Engineer: A tryptophan, with its broad, flat ring, sits in a helix at the site of interest. The target is a bacterial anti-anti-sigma factor, and the binder is a nanobody, numbered sequentially rather than by an antibody scheme.

The target sequence is: MGVPLIEHDRYLLVPIQSRLTDTELSELRAALLRWVREQHPRGVMIDVTLLDVLDAYAVRTLSDVGHWARLGGAPTVVVGIRSEVAQAMDRFGLAFEEVATAPNWAEGLRVLAESA

The starting binder is: QVQLVESGGGLVQAGGSLRLSCAASGFTFEIEPVWWYRQAPGKEREWVAAILLSEGITWYADSVKGRFTISRDNAKNTVYLQMNSLKPEDTAVYYCNVYVDISPGRVDGYWGQGTQVTVSA

Predicted structure:
């Protein structure tokens, strides 16, 4: 699994390159929360633009990251939810919990800065 | 119609350089970042570099940091990836990926067809 973890200006930036298996998502969750605990970032941005599907497990897992990261002092924003993905999530009653969403990286960085 | 075309790939000896281009037509790079990814045979697509044009911020994967530079030519509606000190491990099809507004608050991604980079020992 090659999800890059990028540090910029004390933010943790996570561009997800491809759909992850449930195991890979669980591993990503653990890695993100370890980073938050050890590095104390100002926030977490997760970019899902390359994902053409976000199923219930993915939404719950990323929401769980948001929950625990926020308790560790790092708000989370998800950016890049494509229109087709958002429509599918709406049809299946899926919504992110404990994380903000933003359309793009510039707005996501602004949301994180305002949440601090 | 929105089109995104990568070019500049080719065969190069290890230690050499190539400059990849990602040219947009039918839109401008209004939505950021602009991304470079690559996919080697039998491997998953991996991120290489990104540029946040409005802020002048660039990011690089650890495997290419210090060797690759992403830039933009505003006059040509083109983003570049300058690849120096190339290694056989850099052999892959290189893709750019961009985001396009389709409605207020909604963003879609577009991929180019890719350009092959082959680095021989």
């Amino acid at each position: 699994m090659g999800v890059p973890l990028i540090e910029h200006d004390r933010y943790l930036l996570v561009p997800i390159q491809s759909r992850l298996t449930d195991t890979e998502l669980s591993e990503l969750r653990a890695a993100l929360l370890r980073w938050v605990r050890e590095q104390h970032p100002r926030g977490v941005m997760i970019d899902v633009t390359l994902l053409d599907v976000l199923d219930a497990y993915a939404v719950r897992t990323l929401s769980d990251v948001g929950h625990w990261a926020r308790l560790g002092g790092a708000p989370t924003v998800v950016v890049g939810i494509r229109s087709e993905v958002a429509q599918a999530m709406d049809r299946f009653g899926l919504a992110f919990e404990e994380v903000a969403t933003a359309p793009n990286w510039a707005e996501g960085l602004r949301v994180l800065a305002e949440s601090a | 119609q929105v089109q995104l075309v990568e070019s500049g790939g080719g065969l190069v000896q290890a230690g050499g350089s190539l400059r990849l281009s990602c040219a947009a037509s039918g839109f401008t790079f209004e939505i950021e970042p602009v991304w470079w990814y690559r996919q080697a045979p039998g491997k998953e697509r991996e991120w290489v570099a990104a540029i946040l044009l409005s802020e002048g911020i660039t990011w690089y994967a650890d495997s290419v940091k210090g060797r690759f530079t992403i830039s933009r030519d505003n006059a040509k509606n083109t983003v570049y990836l300058q690849m120096n000190s190339l290694k056989p491990e850099d052999t892959a099809v290189y893709y750019c990926n961009v985001y396009v507004d389709i409605s207020p608050g909604r963003v879609d991604g577009y991929w180019g067809q890719g350009t092959q980079v082959t680095v021989s020992a």

What kind of evidence do we have?

Analyst: Structures and outcomes are all computed rather than measured, with each change in binding reflecting how a model scores the variant's predicted interface. Each variant is built on the best design so far, the incumbent, and compared with it. The starting design has no reliable pose on the target.

Engineer: What does W59Q do in the binder's CDR2?

Analyst: Predicted binding is weaker. A large aromatic ring gives way to a flexible polar amide, which may remove useful packing surface, but neither design docks dependably enough to tell.

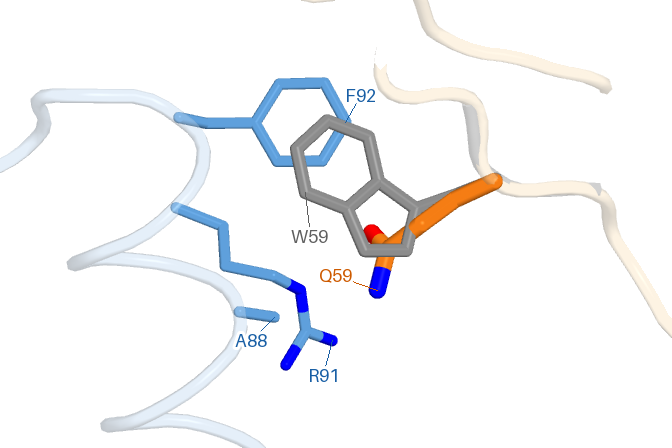
W59Q near target Ala88, Arg91 and Phe92, with the old binder laid onto the new pose, the old side chain gray, the new one orange and target residues blue. In every panel, a dashed line is a polar contact in that particular model; the description keeps to bonds found in a majority of the models.

Engineer: And I57F in CDR2 with N97D/Y99W in CDR3?

Analyst: Predicted affinity falls. Two side chains grow and an amide becomes an acid. With the pose still uncertain, no single mutation can be blamed.

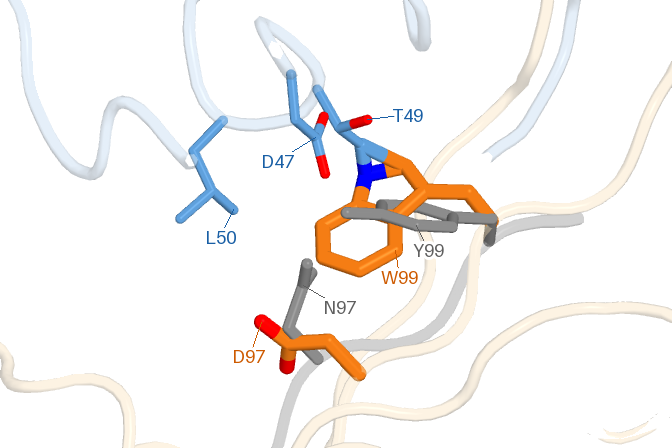
N97D/Y99W with target Asp47, Thr49 and Leu50.

Engineer: How does W35A fare in CDR1?

Analyst: It is inferior by the score. Alanine leaves only a methyl group where the ring was, so lost hydrophobic surface is a plausible cause, though there are no trustworthy contacts to check.

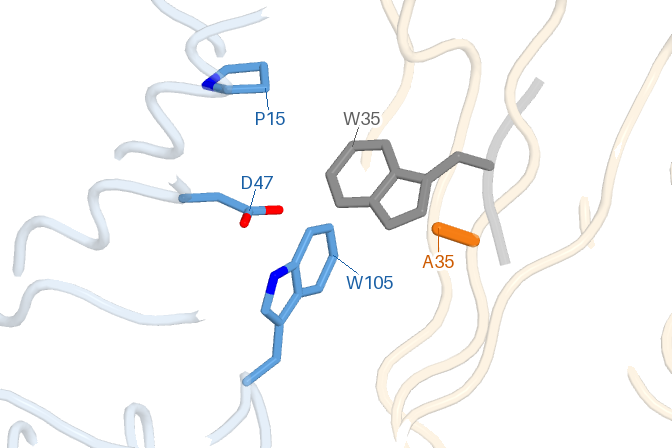
W35A with target Pro15, Asp47 and Trp105.

Engineer: What about R106F in CDR3?

Analyst: That weakens predicted binding. An aromatic ring replaces a positive charge, and the binder's placement stays unresolved.

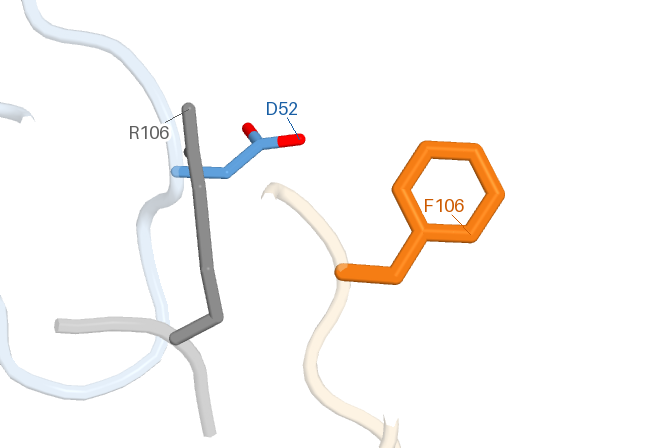
R106F near target Asp52, with the old binder laid onto the new pose.

Engineer: What happens with P33R in CDR1?

Analyst: Predicted affinity is about unchanged. Trading rigid proline for long, charged arginine yields no settled pose, so the starting design remains the incumbent.

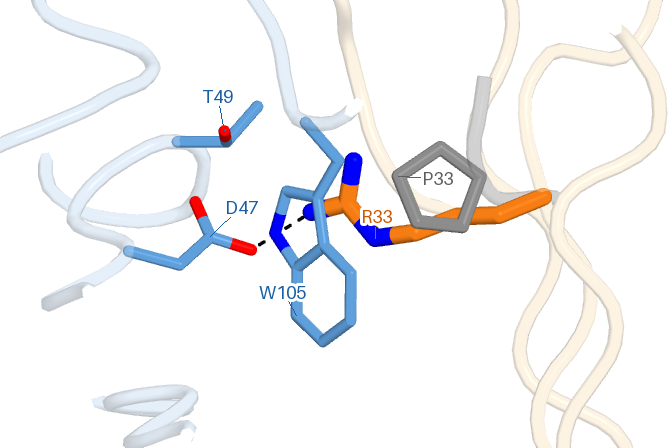
P33R with target Asp47, Thr49 and Trp105.

Engineer: And G105Y in CDR3?

Analyst: The variant is inferior by the score. Tyrosine adds bulk and restricts the backbone more than glycine does, but without a credible pose I cannot say which matters.

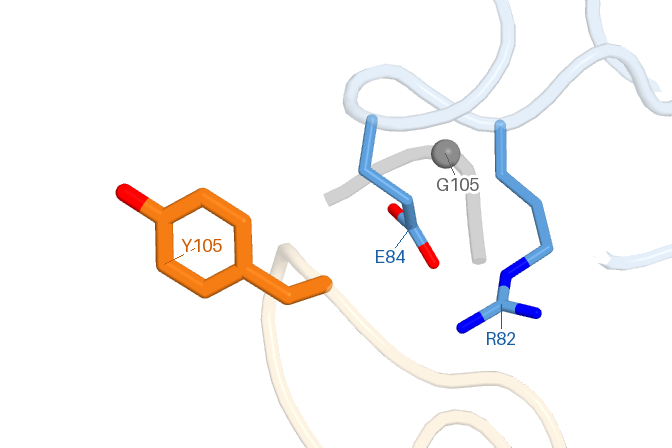
G105Y near target Arg82 and Glu84, with the old binder laid onto the new pose.

Engineer: How about I31V in CDR1 with Y99S/R106G in CDR3?

Analyst: Predicted affinity drops. All three side chains shrink, perhaps leaving less surface to bury. The docking remains uncertain, and their effects cannot be separated.

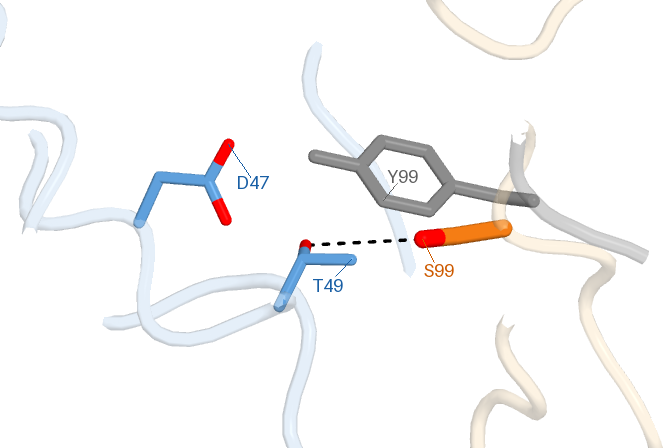
Y99S with target Asp47 and Thr49.

Engineer: What does R106L give?

Analyst: Weaker predicted binding, again without a dependable pose. Like phenylalanine, leucine is a hydrophobic replacement for this arginine that does not help.

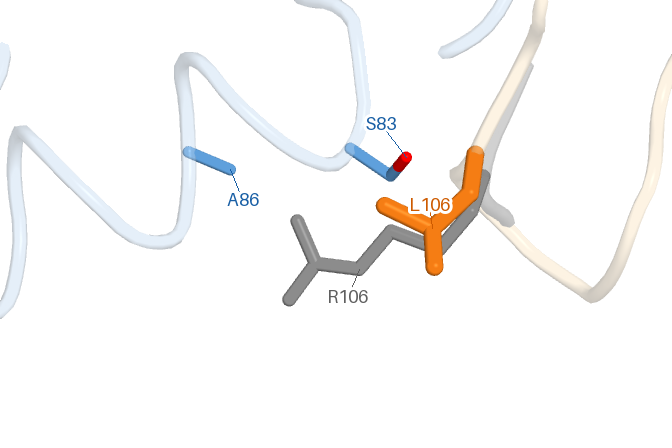
R106L with target Ser83 and Ala86.

Engineer: And E32D in CDR1 with I102V/G105D in CDR3?

Analyst: Predicted affinity rises sharply, and this becomes the incumbent. A defined pose appears, yet the binder's Asp32 and Val102 make no consistent contact, and its Asp105 only grazes target Ser83. Those contacts do not explain the gain. The mutations may favor loop shapes that let other residues engage, but none can be credited alone.

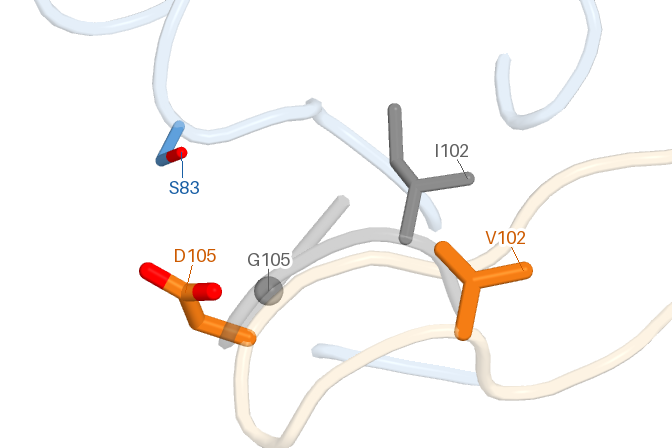
I102V/G105D near target Ser83, with the old binder laid onto the new pose.

Engineer: With those three carried forward, what does W59Y/N97W/Y99I do?

Analyst: Predicted binding is much weaker, and the pose is no longer reliable. In the incumbent, binder Trp59 rests against target Ile6, His8, Leu13 and Trp105. Binder Tyr99 hydrogen-bonds to target Asp47 and packs against it, Thr49 and Leu50, while binder Asn97 brushes target Gln17 and Leu50.

The variant shrinks the ring at 59, crowds position 97 and removes the hydrogen-bonding hydroxyl at 99. Any of these could be responsible.

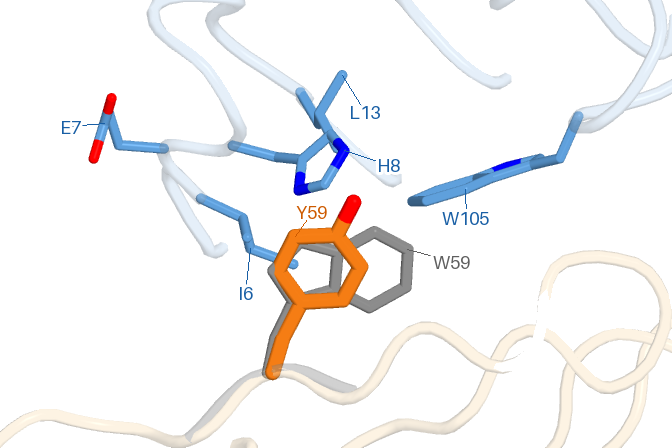
W59Y with target Ile6, His8, Leu13 and Trp105, the variant laid onto the earlier design's pose.

Engineer: What about R106V on this incumbent?

Analyst: Predicted affinity falls steeply. Binder Arg106 forms a salt bridge with target Glu84 but also lies near the like charge of target Arg82. Valine removes both the attraction and the repulsion, and the docking becomes uncertain. A purely hydrophobic group may suit these polar surroundings poorly.

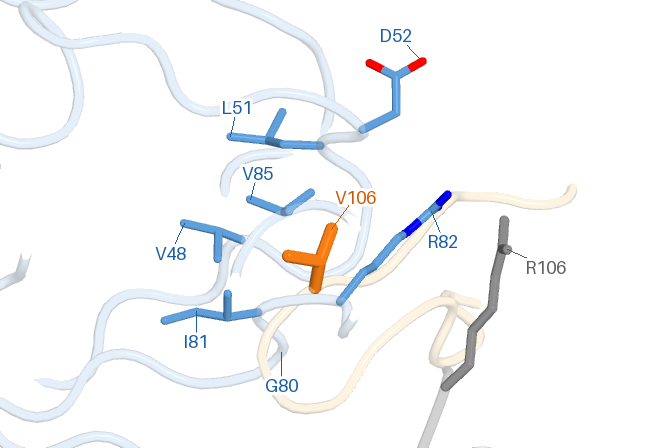
R106V with target Asp52, Arg82 and Val85, the variant laid onto the earlier design's pose.

Engineer: And its CDR3 neighbor, V107D?

Analyst: That is far inferior by the score. Binder Val107 packs against target Thr49, whereas the aspartate variant has no settled pose. A carboxylate is costly to withdraw from water, which probably makes it a poor substitute in a packing contact.

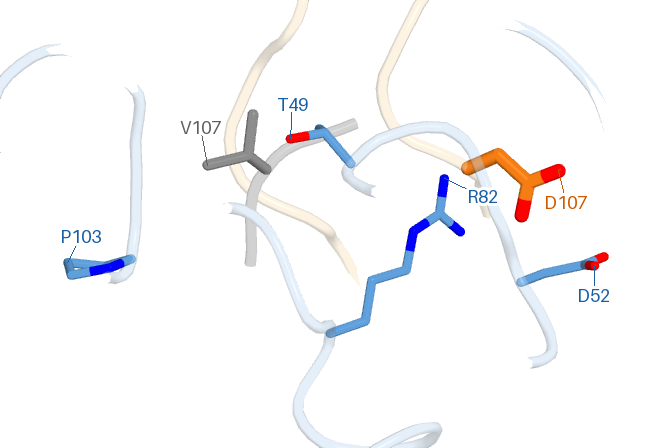
V107D with target Thr49, Asp52, Arg82 and Pro103, the variant laid onto the earlier design's pose.

Engineer: How does R106T fare?

Analyst: Predicted binding is stronger, so it joins the incumbent. The salt bridge to target Glu84 goes, as does the like charge beside Arg82, and threonine lightly touches target Arg82, Ser83 and Pro103. Binder Asn97 now packs against target Leu50, and binder Val107 against target Asn104.

Relief of repulsion cannot be the whole explanation, since valine removes the charge too. The two are similar in shape, so I infer that threonine's hydroxyl suits this polar edge.

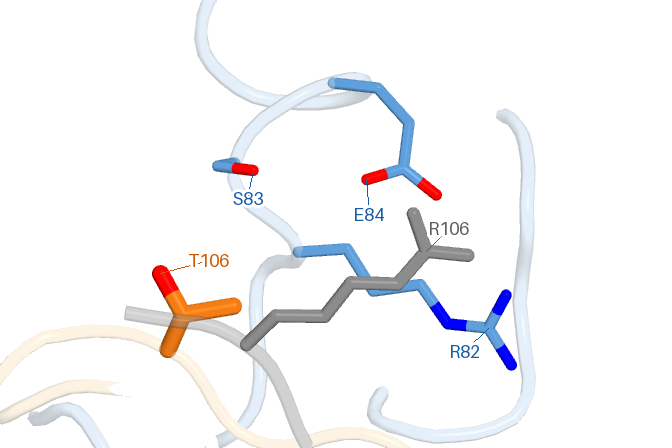
R106T with target Arg82, Ser83 and Glu84.

Engineer: What happens with Y99R?

Analyst: Predicted affinity drops a long way, and confidence in the pose goes with it. Binder Tyr99 hydrogen-bonds to target Asp47 while lying against Asp47, Thr49, Leu50 and Trp105. Arginine could pair with the acid, but probably cannot reproduce the ring's packing.

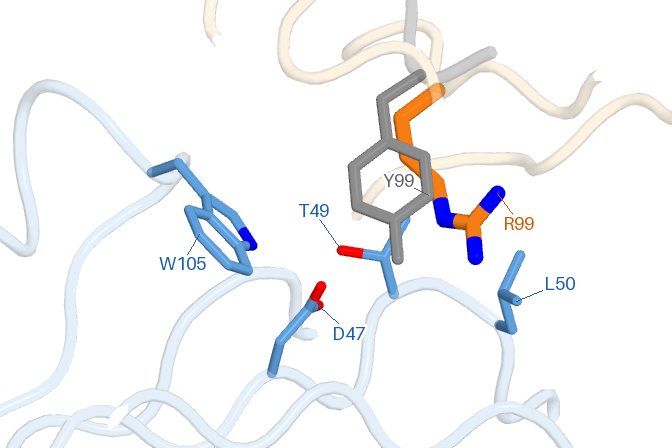
Y99R with target Asp47, Thr49, Leu50 and Trp105, the variant laid onto the earlier design's pose.

Engineer: And L52D in CDR2?

Analyst: Predicted binding weakens greatly. Binder Leu52 only skims target Trp105 and Leu109, yet with aspartate there is no dependable pose. Even a light contact may be a bad place for a charge when its partners are hydrophobic.

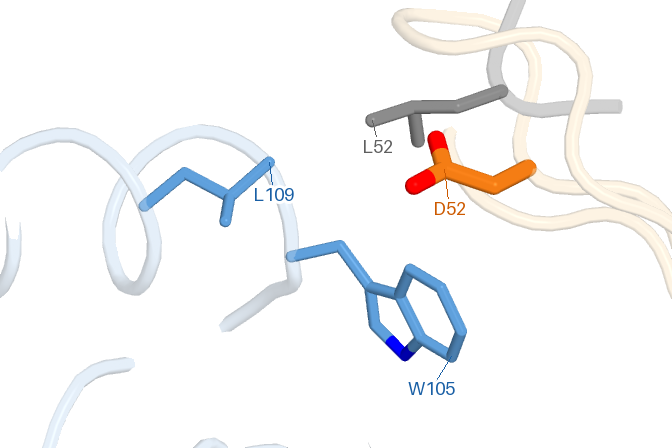
L52D with target Trp105 and Leu109.

Engineer: What does P33M give?

Analyst: A large rise in predicted affinity, making it the incumbent. Both proline and methionine pack against target Trp105, and binder Tyr99 loses its packing on that ring, so the contacts alone do not explain the gain. Methionine's flexible, sulfur-containing chain may fit the ring better. Length alone seems insufficient, as arginine made no real difference, though that was in the starting design.

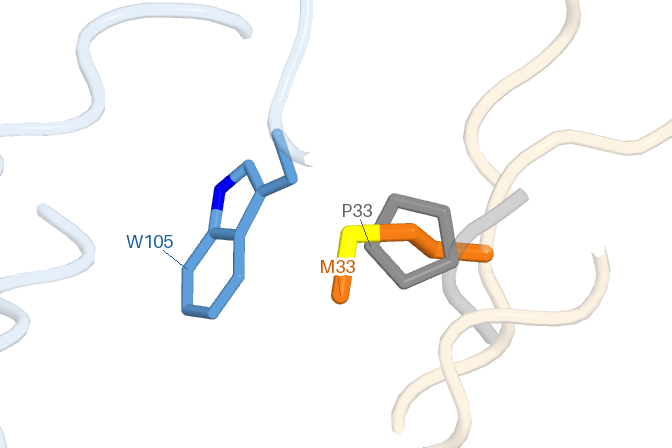
P33M with target Trp105.

Engineer: How about G109A in CDR3?

Analyst: It is much inferior by the score. Glycine and alanine both sit lightly against target Thr49, Leu50 and Arg82, but contacts shift elsewhere. Binder Trp35 loses its packing on target Ile6, Trp59 its hydrogen bond to target His8, and Asn97 its packing on target Leu50.

In exchange, binder Asp32 and Asp101 engage target Asn104, and binder Tyr37 meets target Leu50. The added methyl may alter the loop or tilt the binder into a poorer fit.

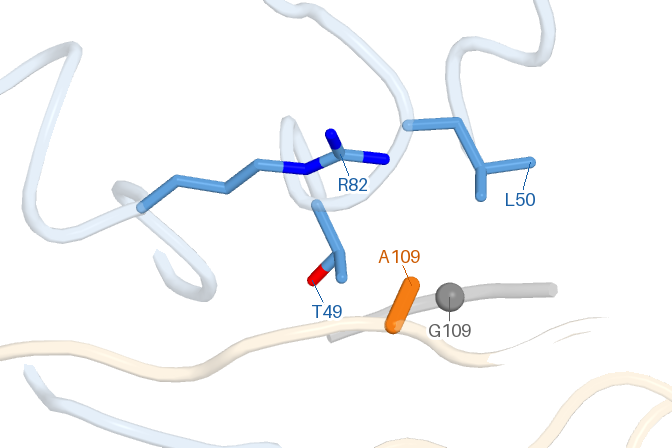
G109A with target Thr49, Leu50 and Arg82.

Engineer: And S54D in CDR2 with Y99R/D101N in CDR3?

Analyst: Predicted affinity falls. Binder Arg99 forms a salt bridge with target Asp47 and both packs against and hydrogen-bonds to Thr49, but lacks tyrosine's packing on Leu50. Binder Asn101 turns a faint contact with target Asn104 into a hydrogen bond, while Asp54 loses serine's light touch on target Ala106.

Elsewhere the binder gains contacts with target Gln17, Leu50 and Asn104, but its Trp35 comes off target Ile6, its Tyr37 off Gln17 and its Leu52 off Trp105. The new polar bonds apparently do not repay the lost packing, though no one mutation is isolated.

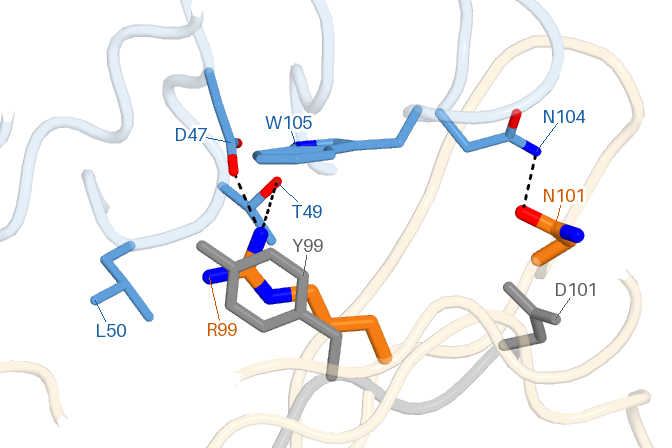
Y99R/D101N with target Asp47, Thr49, Leu50, Asn104 and Trp105.

Engineer: What about L52R/I57L in CDR2 with P104N in CDR3?

Analyst: Predicted binding is far weaker, with no reliable pose. In the incumbent, binder Leu52 packs against target Trp105, Ile57 against target His8, and Pro104 grazes target Pro103. A charge at 52 is suspect, given the aspartate result, but the changed branching at 57 or the loss of proline's rigidity could contribute.

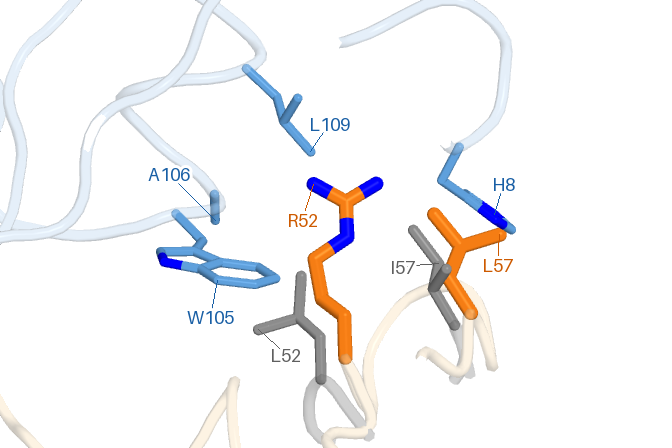
L52R/I57L with target His8, Trp105, Ala106 and Leu109.

Engineer: Which design is best overall?

Analyst: The one carrying E32D/P33M/I102V/G105D/R106T. It is far superior to the start by the score, and its interface is predicted with confidence.

Its sequence is: QVQLVESGGGLVQAGGSLRLSCAASGFTFEIDMVWWYRQAPGKEREWVAAILLSEGITWYADSVKGRFTISRDNAKNTVYLQMNSLKPEDTAVYYCNVYVDVSPDTVDGYWGQGTQVTVSA

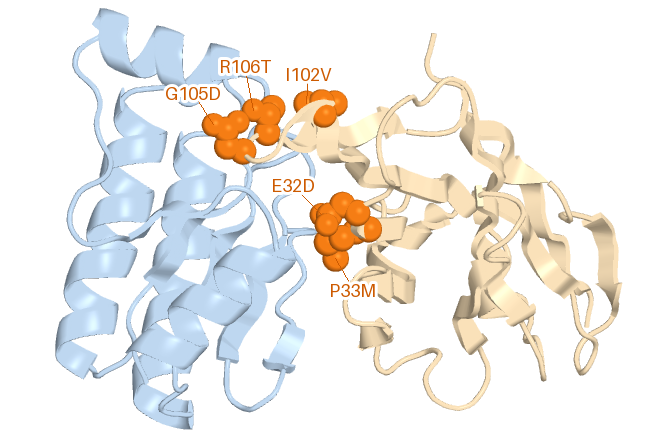
The whole final complex, with the target pale blue, the binder pale orange and side chains that differ from the start as orange spheres.

Engineer: So what does this target want from a binder?

Analyst: The predictions favor hydrophobic and aromatic side chains around target Trp105, supplied by binder Met33, Trp35, Leu52 and Trp59. The two tryptophans also reach the target's strands, Trp35 at Ile6 and Pro15, and Trp59 at Ile6, Leu13 and His8, where it adds a hydrogen bond. Binder Ile57 also covers His8.

Beside that patch, they favor a ring with a hydrogen-bond donor at binder position 99, where tyrosine engages target Asp47, Thr49 and Leu50. They also favor nonpolar valine at 107, against target Thr49 and Asn104, and small, polar threonine at 106, which in this design hydrogen-bonds to target Ser83. Glycine is preferred to alanine at 109, and Asp32, Val102 and Asp105 are supported only as a set.

Binder Asn97 and framework Trp111 pack against target Leu50. Framework Tyr37, Glu44 and Trp47 extend the interface to target Gln17, Gly2, Pro4 and Ile6, although no variant tests these framework positions.

The predictions argue against charge at binder positions 52 and 107, purely hydrophobic residues at 106, shrinking the tryptophans at 35 and 59, and giving up the ring at 99 for a salt bridge.